# Side-chain choices in a minibinder for a DUF4440 protein

The target is a DUF4440 domain-containing protein from Alphaproteobacteria.

Target sequence: MNMTDTTRDAKTAQDIKELEERRRVAMLAADVATLDKLFAEQMVYTHSNAATDNKAEYLDKLGQRHFDYRELAFLDQDIRLAGDAALVTGRMTGEVVIAGALRKLNGQTTVVWIKQDAGWQLLAFQSTPIPAV

Starting minibinder, 76 residues: GIKEFSEEHLYQLENRFQEFEGEGGTLEQLEELLELLEQLLAAARASGADQETIDFIESMIEVTRERVAEARAARQ

Folding the sequences together gives this model.
């Protein structure tokens, strides 16, 4: 490994961290337009209840306020680069109103970003609830 | 009915709860959901489920009670 490769890896990891922050803010704001640009067309979002949404389903639910994120934090993020993929692991906490009912979030997450011609896009999200101790 | 708490029961009832948002679900479906959610809550308390889970089930119950009341009024 040389300094140029290390510098590119550090820059890429920082870019992914910034994209994750943009995703967090967009989710809180129900900013469908921003998420549409961030999500790959083949994106799959697996919620903590094992339900899956594709890109169109997720954006529709967010835009219609079926999901209303009240608080959202991405904690303990670790970013690993693998070719054209970036894996982000971490913990997602917060509060969301789902069809009128308030649910607290506390889950271990894995997020996959892929490098596309126009930049990095989110390809997959998975959350696993962290059991109470 | 629901006699034991499990994450599978929670997820199944949560999915039905979401499907009935607005004017989804008949009165009979909403009444059945309410009964099952109340059973789930009792089971969750008995099994020592965490407070966040209990609070979520309670929130779904409160909303479902409102939906039942609205559906009953619409039958007039």
């Amino acid at each position: 490994m040389n300094m140029t490769d290390t510098t590119r890896d550090a820059k890429t990891a920082q870019d992914i961290k910034e994209l994750e922050e943009r995703r967090r803010v967009a989710m809180l704001a129900a900013d469908v337009a921003t998420l549409d640009k961030l999500f790959a067309e083949q994106m799959v979002y697996t919620h903590s209840n094992a339900a899956t949404d594709n890109k169109a389903e997720y954006l529709d639910k967010l835009g219609q306020r079926h999901f209303d994120y009240r608080e959202l934090a991405f904690l303990d993020q670790d970013i690993r680069l693998a070719g054209d993929a970036a894996l982000v692991t971490g913990r997602m906490t917060g509060e969301v109103v789902i069809a009128g009912a308030l649910r607290k979030l506390n889950g271990q997450t894995t997020v996959v970003w892929i490098k596309q011609d126009a930049g990095w896009q989110l390809l997959a999200f998975q959350s696993t609830p962290i059991p109470a101790v | 009915g629901i006699k034991e708490f499990s994450e599978e029961h929670l997820y199944q009832l949560e999915n039905r709860f979401q499907e009935f948002e607005g004017e989804g679900g008949t009165l009979e479906q909403l009444e059945e959901l309410l009964e099952l959610l109340e059973q789930l809550l009792a089971a969750a308390r008995a099994s020592g489920a965490d407070q966040e889970t209990i609070d979520f089930i309670e929130s779904m119950i409160e909303v479902t009670r409102e939906r039942v009341a609205e559906a009953r009024a619409a039958r007039q």

The target's site includes two strand segments and their connecting turn, from Ile98 to Asn106, with nearby loops carrying Asn49, His66 and Ala132. The binder faces it with helices 1 and 3. All structures and binding outcomes here are computed predictions, and none comes from an assay. Each round mutates the incumbent, the best design so far, and is judged against it.

## Round 1

In binder helix 1, Glu21 hydrogen-bonds to target His66 and touches Ala99; in helix 3, Val63 rests on target Gly100. What does p.Glu21Thr + p.Val63Phe do?

Prediction: The modelled interaction gets much weaker, and no reliable pose emerges. Phenylalanine may be too bulky against the turn, though the two effects cannot be separated. The starting design stays.

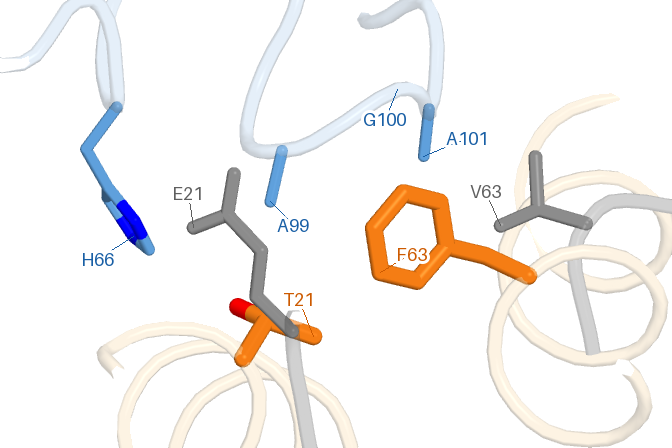
Mutations p.Glu21Thr + p.Val63Phe near target His66, Ala99 and Gly100, with old side chains gray, new ones orange and target residues blue. Throughout, dashed lines are the polar contacts of just the one model drawn; a bond that most other predictions lack is treated as absent in the text.

## Round 2

Binder Gln18 lies against target Ile98 and Ala99, while Phe56, in helix 3, covers target Ala101 and Arg103. How does p.Gln18Ile + p.Phe56Ser fare?

Prediction: Predicted affinity is far lower, and the binder's placement is uncertain. Serine probably leaves a gap where the ring lay, although isoleucine may contribute. Neither is kept.

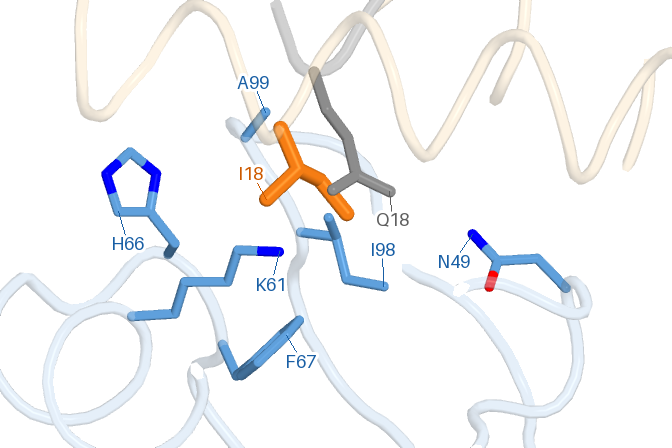
Mutation p.Gln18Ile with target His66, Ile98 and Ala99.

## Round 3

What if p.Gln18Trp alone replaces the helix 1 glutamine beside target Ile98 and Ala99?

Prediction: Predicted binding is essentially unchanged, so the incumbent stays. Tryptophan reaches target His47, Asn49, His66, Phe67 and Ile98, but this wider footprint brings no clear advantage.

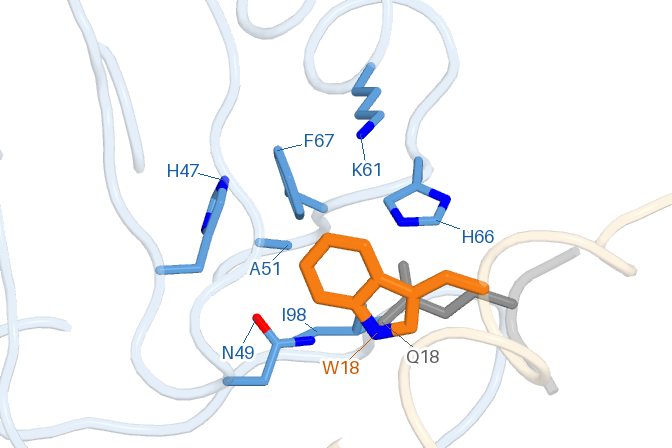
Mutation p.Gln18Trp among target His47, Asn49, His66, Phe67 and Ile98.

## Round 4

Binder Phe56 lays its ring across target Ala101 and Arg103. What follows from p.Phe56Asn?

Prediction: This mutation is predicted to impair binding severely, leaving no dependable pose, and is dropped. A small polar amide presumably cannot replace a ring against alanine's methyl group and arginine's long side chain.

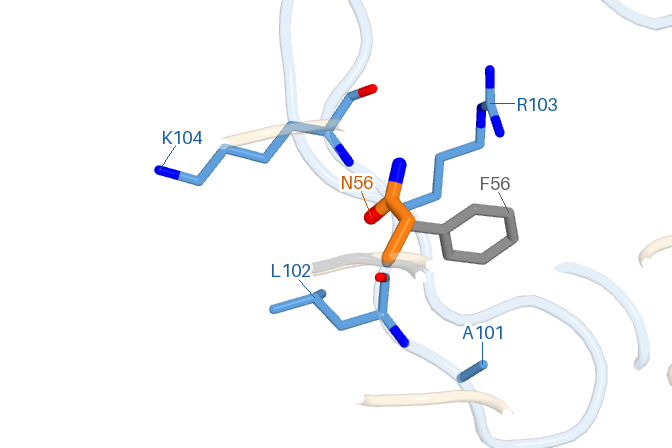
Mutation p.Phe56Asn, overlaid on the earlier pose, near target Ala101 and Arg103.

## Round 5

Binder Gly22, in helix 1, has no consistent contact with the target. What is the effect of p.Gly22Leu?

Prediction: Predicted affinity increases greatly, and this variant becomes the incumbent. Leu22 settles against target His66, while binder Gln18 loses its contact with target Ala99. Leucine probably helps by covering the histidine ring, and may also steady the helix better than flexible glycine.

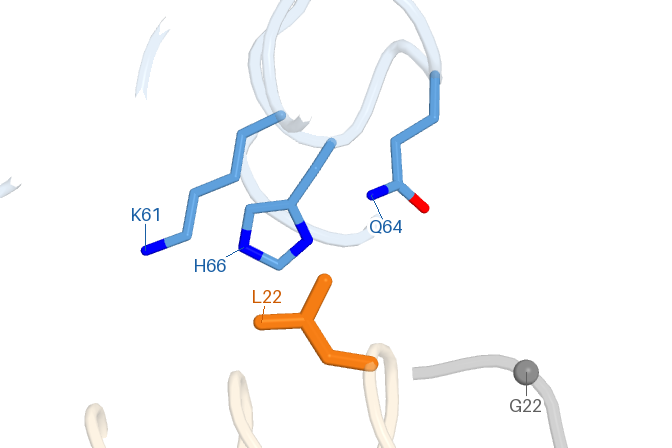
Mutation p.Gly22Leu near target Lys61, Gln64 and His66, with the old binder overlaid on the new pose.

## Round 6

Binder Leu22 touches target His66, and Glu52, in helix 3, now touches target Lys104. How does p.Leu22Ala + p.Glu52His compare?

Prediction: Predicted binding is reduced, and the incumbent stands. His52 still meets target Lys104, but Ala22 has no steady partner. Alanine's short reach is a plausible cause, though it is not tested alone.

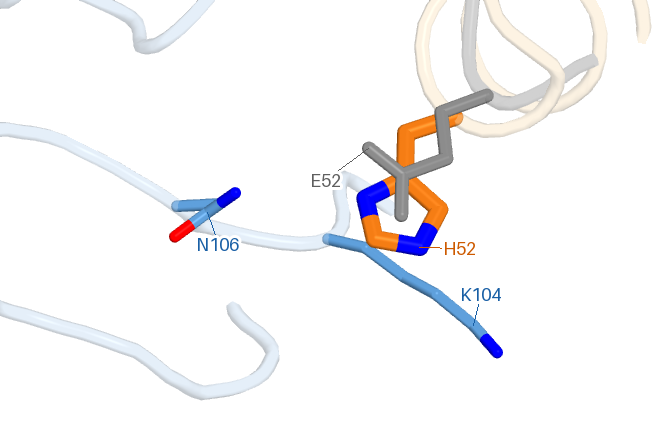
Mutation p.Glu52His beside target Lys104 and Asn106.

## Round 7

Binder Tyr11, in helix 1, leans on the target's loop residue Asn49. What happens with p.Tyr11Thr?

Prediction: Predicted affinity decreases sharply, with no trustworthy pose. Short, branched threonine probably cannot reach the loop as the aromatic ring does. Tyr11 is retained.

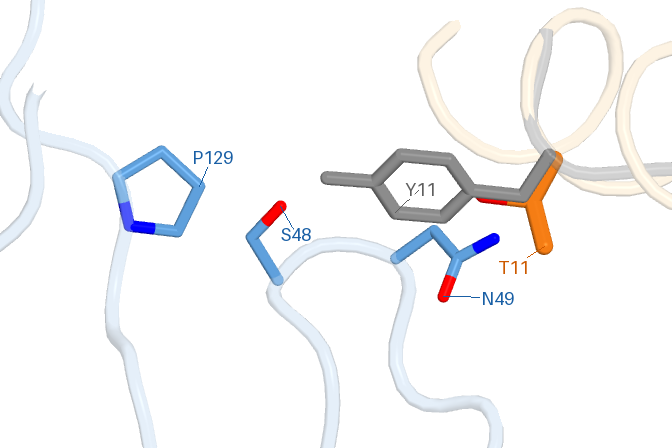
Mutation p.Tyr11Thr, overlaid on the earlier pose, near target Ser48 and Asn49.

## Round 8

Binder Tyr11 contacts target Asn49, and the incumbent's Gln18 hydrogen-bonds to target His66 and touches Ile98. What does p.Tyr11Gln + p.Gln18Asn bring?

Prediction: The modelled interaction becomes far weaker, and the binder cannot be placed reliably. Losing the tyrosine ring could suffice, given round 7, but the shorter amide at 18 may also miss its partner. Both are discarded.

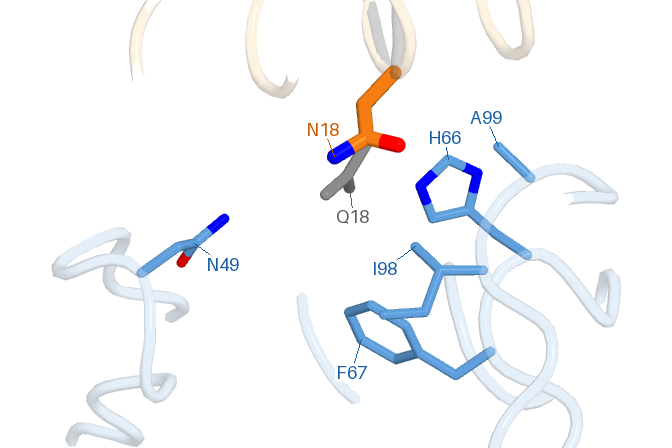
Mutation p.Gln18Asn, overlaid on the earlier pose, near target His66 and Ile98.

## Round 9

How does the interface respond when p.Phe56Arg replaces the binder ring that meets target Ala101 and Arg103?

Prediction: Predicted binding is greatly reduced, without a credible pose. Arginine likely gives up the ring's nonpolar fit and brings positive charge close to target Arg103. Phe56 stays.

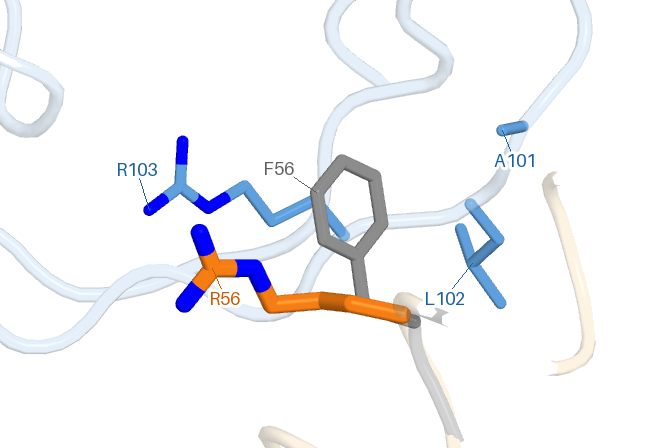
Mutation p.Phe56Arg, overlaid on the earlier pose, near target Ala101, Leu102 and Arg103.

## Round 10

Binder Phe17, in helix 1, sits on target Ala99 and Ala101, and binder Glu52 on target Lys104. What comes of p.Phe17Tyr + p.Glu52Arg?

Prediction: Predicted affinity is much lower, and the pose is unresolved. The hydroxyl may be awkward to bury by the alanines, or arginine may repel the lysine. Neither mutation carries forward.

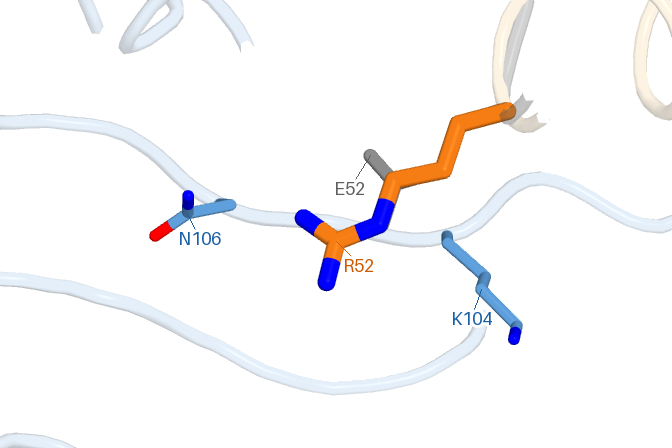
Mutation p.Glu52Arg, overlaid on the earlier pose, near target Lys104 and Asn106.

## Round 11

Binder Leu22 covers target His66, while Asp50, in a binder loop, touches target Ala132. Which way does p.Leu22Arg + p.Asp50Tyr go?

Prediction: The modelled interaction gets weaker, so the incumbent remains. Arg22 forms a salt bridge with target Asp60, hydrogen-bonds to Gln64 and touches Lys61 and His66. Tyr50 meets target Pro131, and binder Phe56 gains target Leu102. These added contacts do not explain the decline.

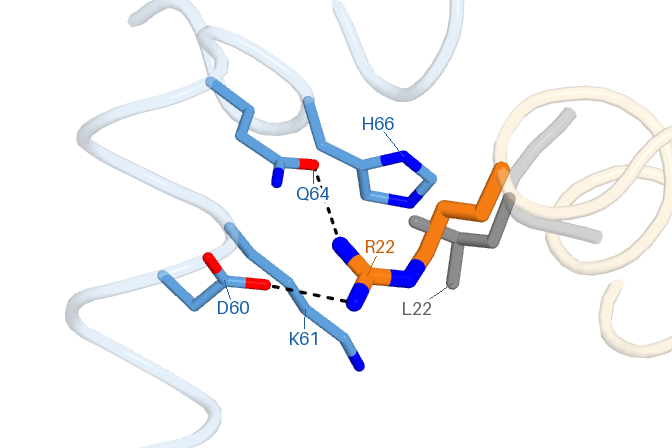
Mutation p.Leu22Arg among target Asp60, Lys61, Gln64 and His66.

## Round 12

Binder Glu23, in helix 1, has no steady target partner, and binder Glu52 lies against target Lys104. What does p.Glu23Lys + p.Glu52Gln do?

Prediction: Predicted binding is improved, and both mutations enter the incumbent. Lys23 makes no steady contact and Gln52 still touches target Lys104, so the contacts offer no explanation. Reducing the binder's negative charge may help, but neither mutation can take the credit alone.

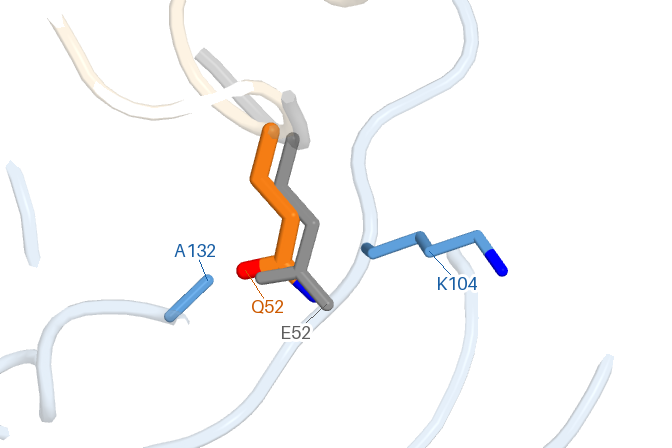
Mutation p.Glu52Gln with target Lys104 and Ala132.

## Round 13

Binder Glu21 rests on target His66 and Ala99, whereas Thr53, in helix 3, lacks a regular target contact. How does p.Glu21Ala + p.Thr53Asn fare?

Prediction: Predicted affinity is higher, making this the incumbent. Ala21 only grazes target His66 and Ala99, and Asn53 just brushes target Arg103. Elsewhere, binder Asn15 gains a hydrogen bond to target Asn49, and binder Phe56 reaches target Leu102. The pair may let the helices seat more favorably.

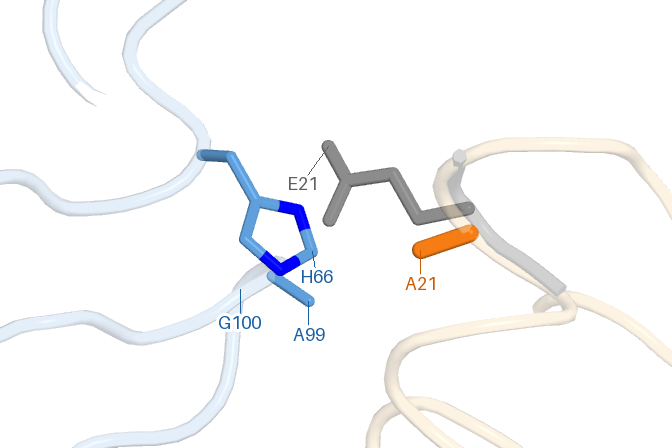
Mutation p.Glu21Ala near target His66, Ala99 and Gly100.

## Round 14

Binder Asn53 makes only glancing contact with target Arg103. What is the effect of p.Asn53Arg?

Prediction: Predicted affinity decreases steeply, and Asn53 is kept. Arg53 finds no steady partner, and binder Asn15 loses its hydrogen bond to target Asn49. Bulk or repulsion near target Arg103 may shift the binder.

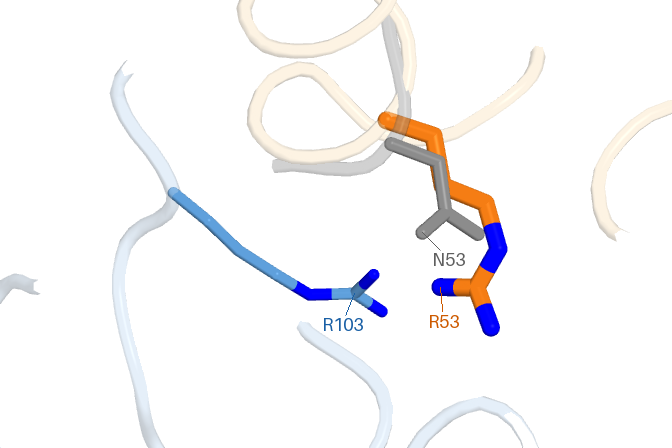
Mutation p.Asn53Arg with target Arg103.

## Round 15

Binder Tyr11 now hydrogen-bonds to the target's Ser48 backbone besides touching Asn49, and binder Phe56 spans target Ala101, Leu102 and Arg103. What follows from p.Tyr11Leu + p.Phe56Tyr?

Prediction: The pair is predicted to impair binding greatly and is dropped. Tyr56 keeps the same neighbors, and Leu11 touches target Asn49 but lacks the backbone bond. Binder Asn15 and Gln18 also lose their hydrogen bonds to target Asn49 and His66, respectively. Helix 1 may be loosened, through either mutation or both.

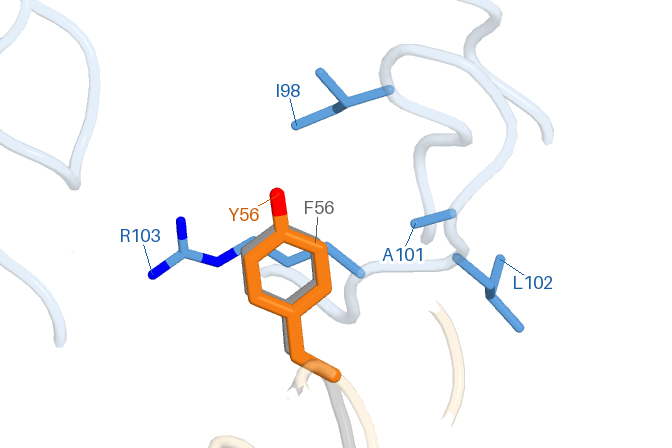
Mutation p.Phe56Tyr beside target Ala101, Leu102 and Arg103.

## Round 16

In the incumbent's helix 1, Glu14 touches and hydrogen-bonds to target Asn49, while binder Phe56 covers target Ala101 to Arg103. What happens with p.Glu14Ala + p.Phe56Trp?

Prediction: The modelled interaction gets far weaker, with no convincing pose. Alanine cannot supply the side-chain hydrogen bond, and tryptophan may be too large for this patch. Either could be responsible, and the incumbent holds.

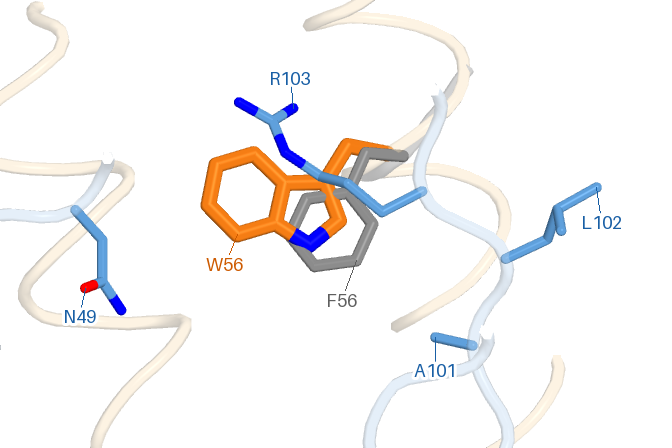
Mutation p.Phe56Trp, overlaid on the earlier pose, near target Ala101, Leu102 and Arg103.

## Round 17

Binder Leu22 lies on target His66, and binder Gln52 now only skims target Lys104 and Asn106. How does p.Leu22Gly + p.Gln52Glu, restoring two starting residues, compare?

Prediction: Predicted binding is sharply reduced, so neither is adopted. Glu52 contacts target Lys104, while Gly22 loses target His66 and scarcely reaches Ala99. Round 5 suggests that losing leucine is a major cause.

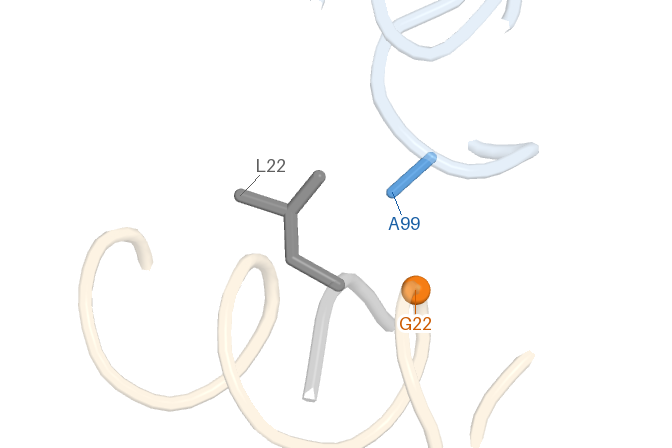
Mutation p.Leu22Gly near target Ala99, with the old binder overlaid on the new pose.

## Round 18

Binder Phe17 covers target Ala99 and Ala101, and binder Gln18 hydrogen-bonds to target His66 and touches Ile98. What does p.Phe17Tyr + p.Gln18Thr bring?

Prediction: Predicted affinity is far lower, and the incumbent stays. Tyr17 adds hydrogen bonds to both alanine backbones, but Thr18 merely touches target His66. Binder Asn15, Phe56 and Val63 lose contacts with target Asn49, Leu102 and Ala101, respectively. Accommodating the hydroxyl may displace the binder, consistent with round 10, although threonine could also be responsible.

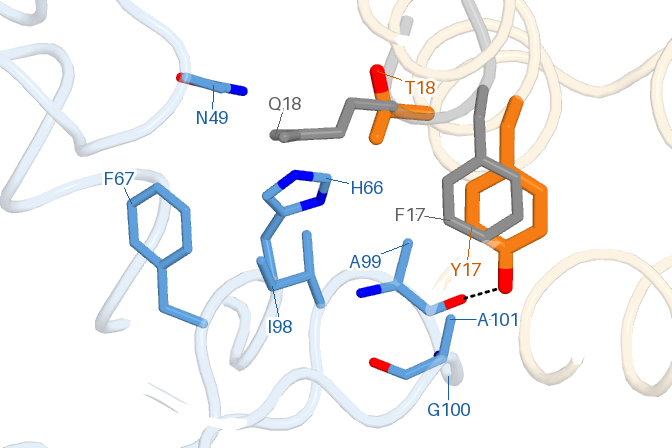
Mutations p.Phe17Tyr + p.Gln18Thr near target His66, Ile98, Ala99 and Ala101.

## The best design

The round 13 design ranks highest, with predicted affinity far higher than the start's. It carries p.Glu21Ala + p.Gly22Leu + p.Glu23Lys + p.Glu52Gln + p.Thr53Asn, and its interface is modelled with confidence.

Final sequence: GIKEFSEEHLYQLENRFQEFALKGGTLEQLEELLELLEQLLAAARASGADQQNIDFIESMIEVTRERVAEARAARQ

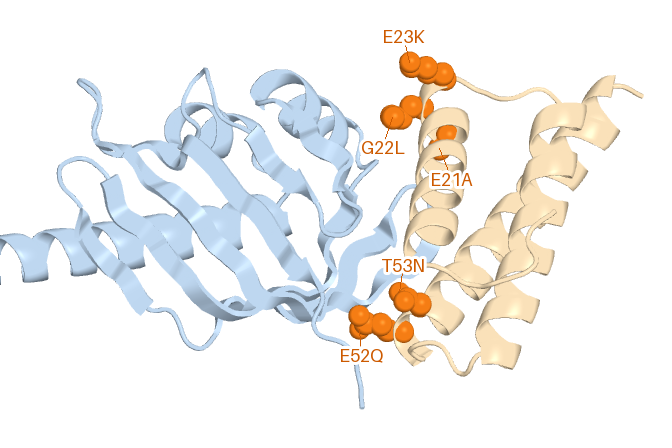
The final complex, with the target pale blue, the binder pale orange and side chains that differ from the start as orange spheres.

## What this target wants

The predictions favor nonpolar cover over the target's Ala99 to Arg103 stretch, supplied by binder Phe17, Phe56 and Val63. Alongside, binder Ser59 and Arg67 hydrogen-bond to the target backbone, though neither is varied here.

At target His66, the favored binder offers leucine at 22 and a long side chain at 18, where glutamine and tryptophan perform similarly in the starting design. At target Ser48 and Asn49, it offers tyrosine at 11, supported by hydrogen bonds from binder Glu14 and Asn15. Binder Ala21 with Asn53, and Lys23 with Gln52, are supported only as pairs.

In the binder, the predictions argue most directly against asparagine or arginine at 56, threonine at 11, glycine at 22 and arginine at 53. Tyrosine at 17 and larger rings at 56 also look unfavorable, but appear only in paired mutations. Extra contacts alone are a poor guide to predicted affinity.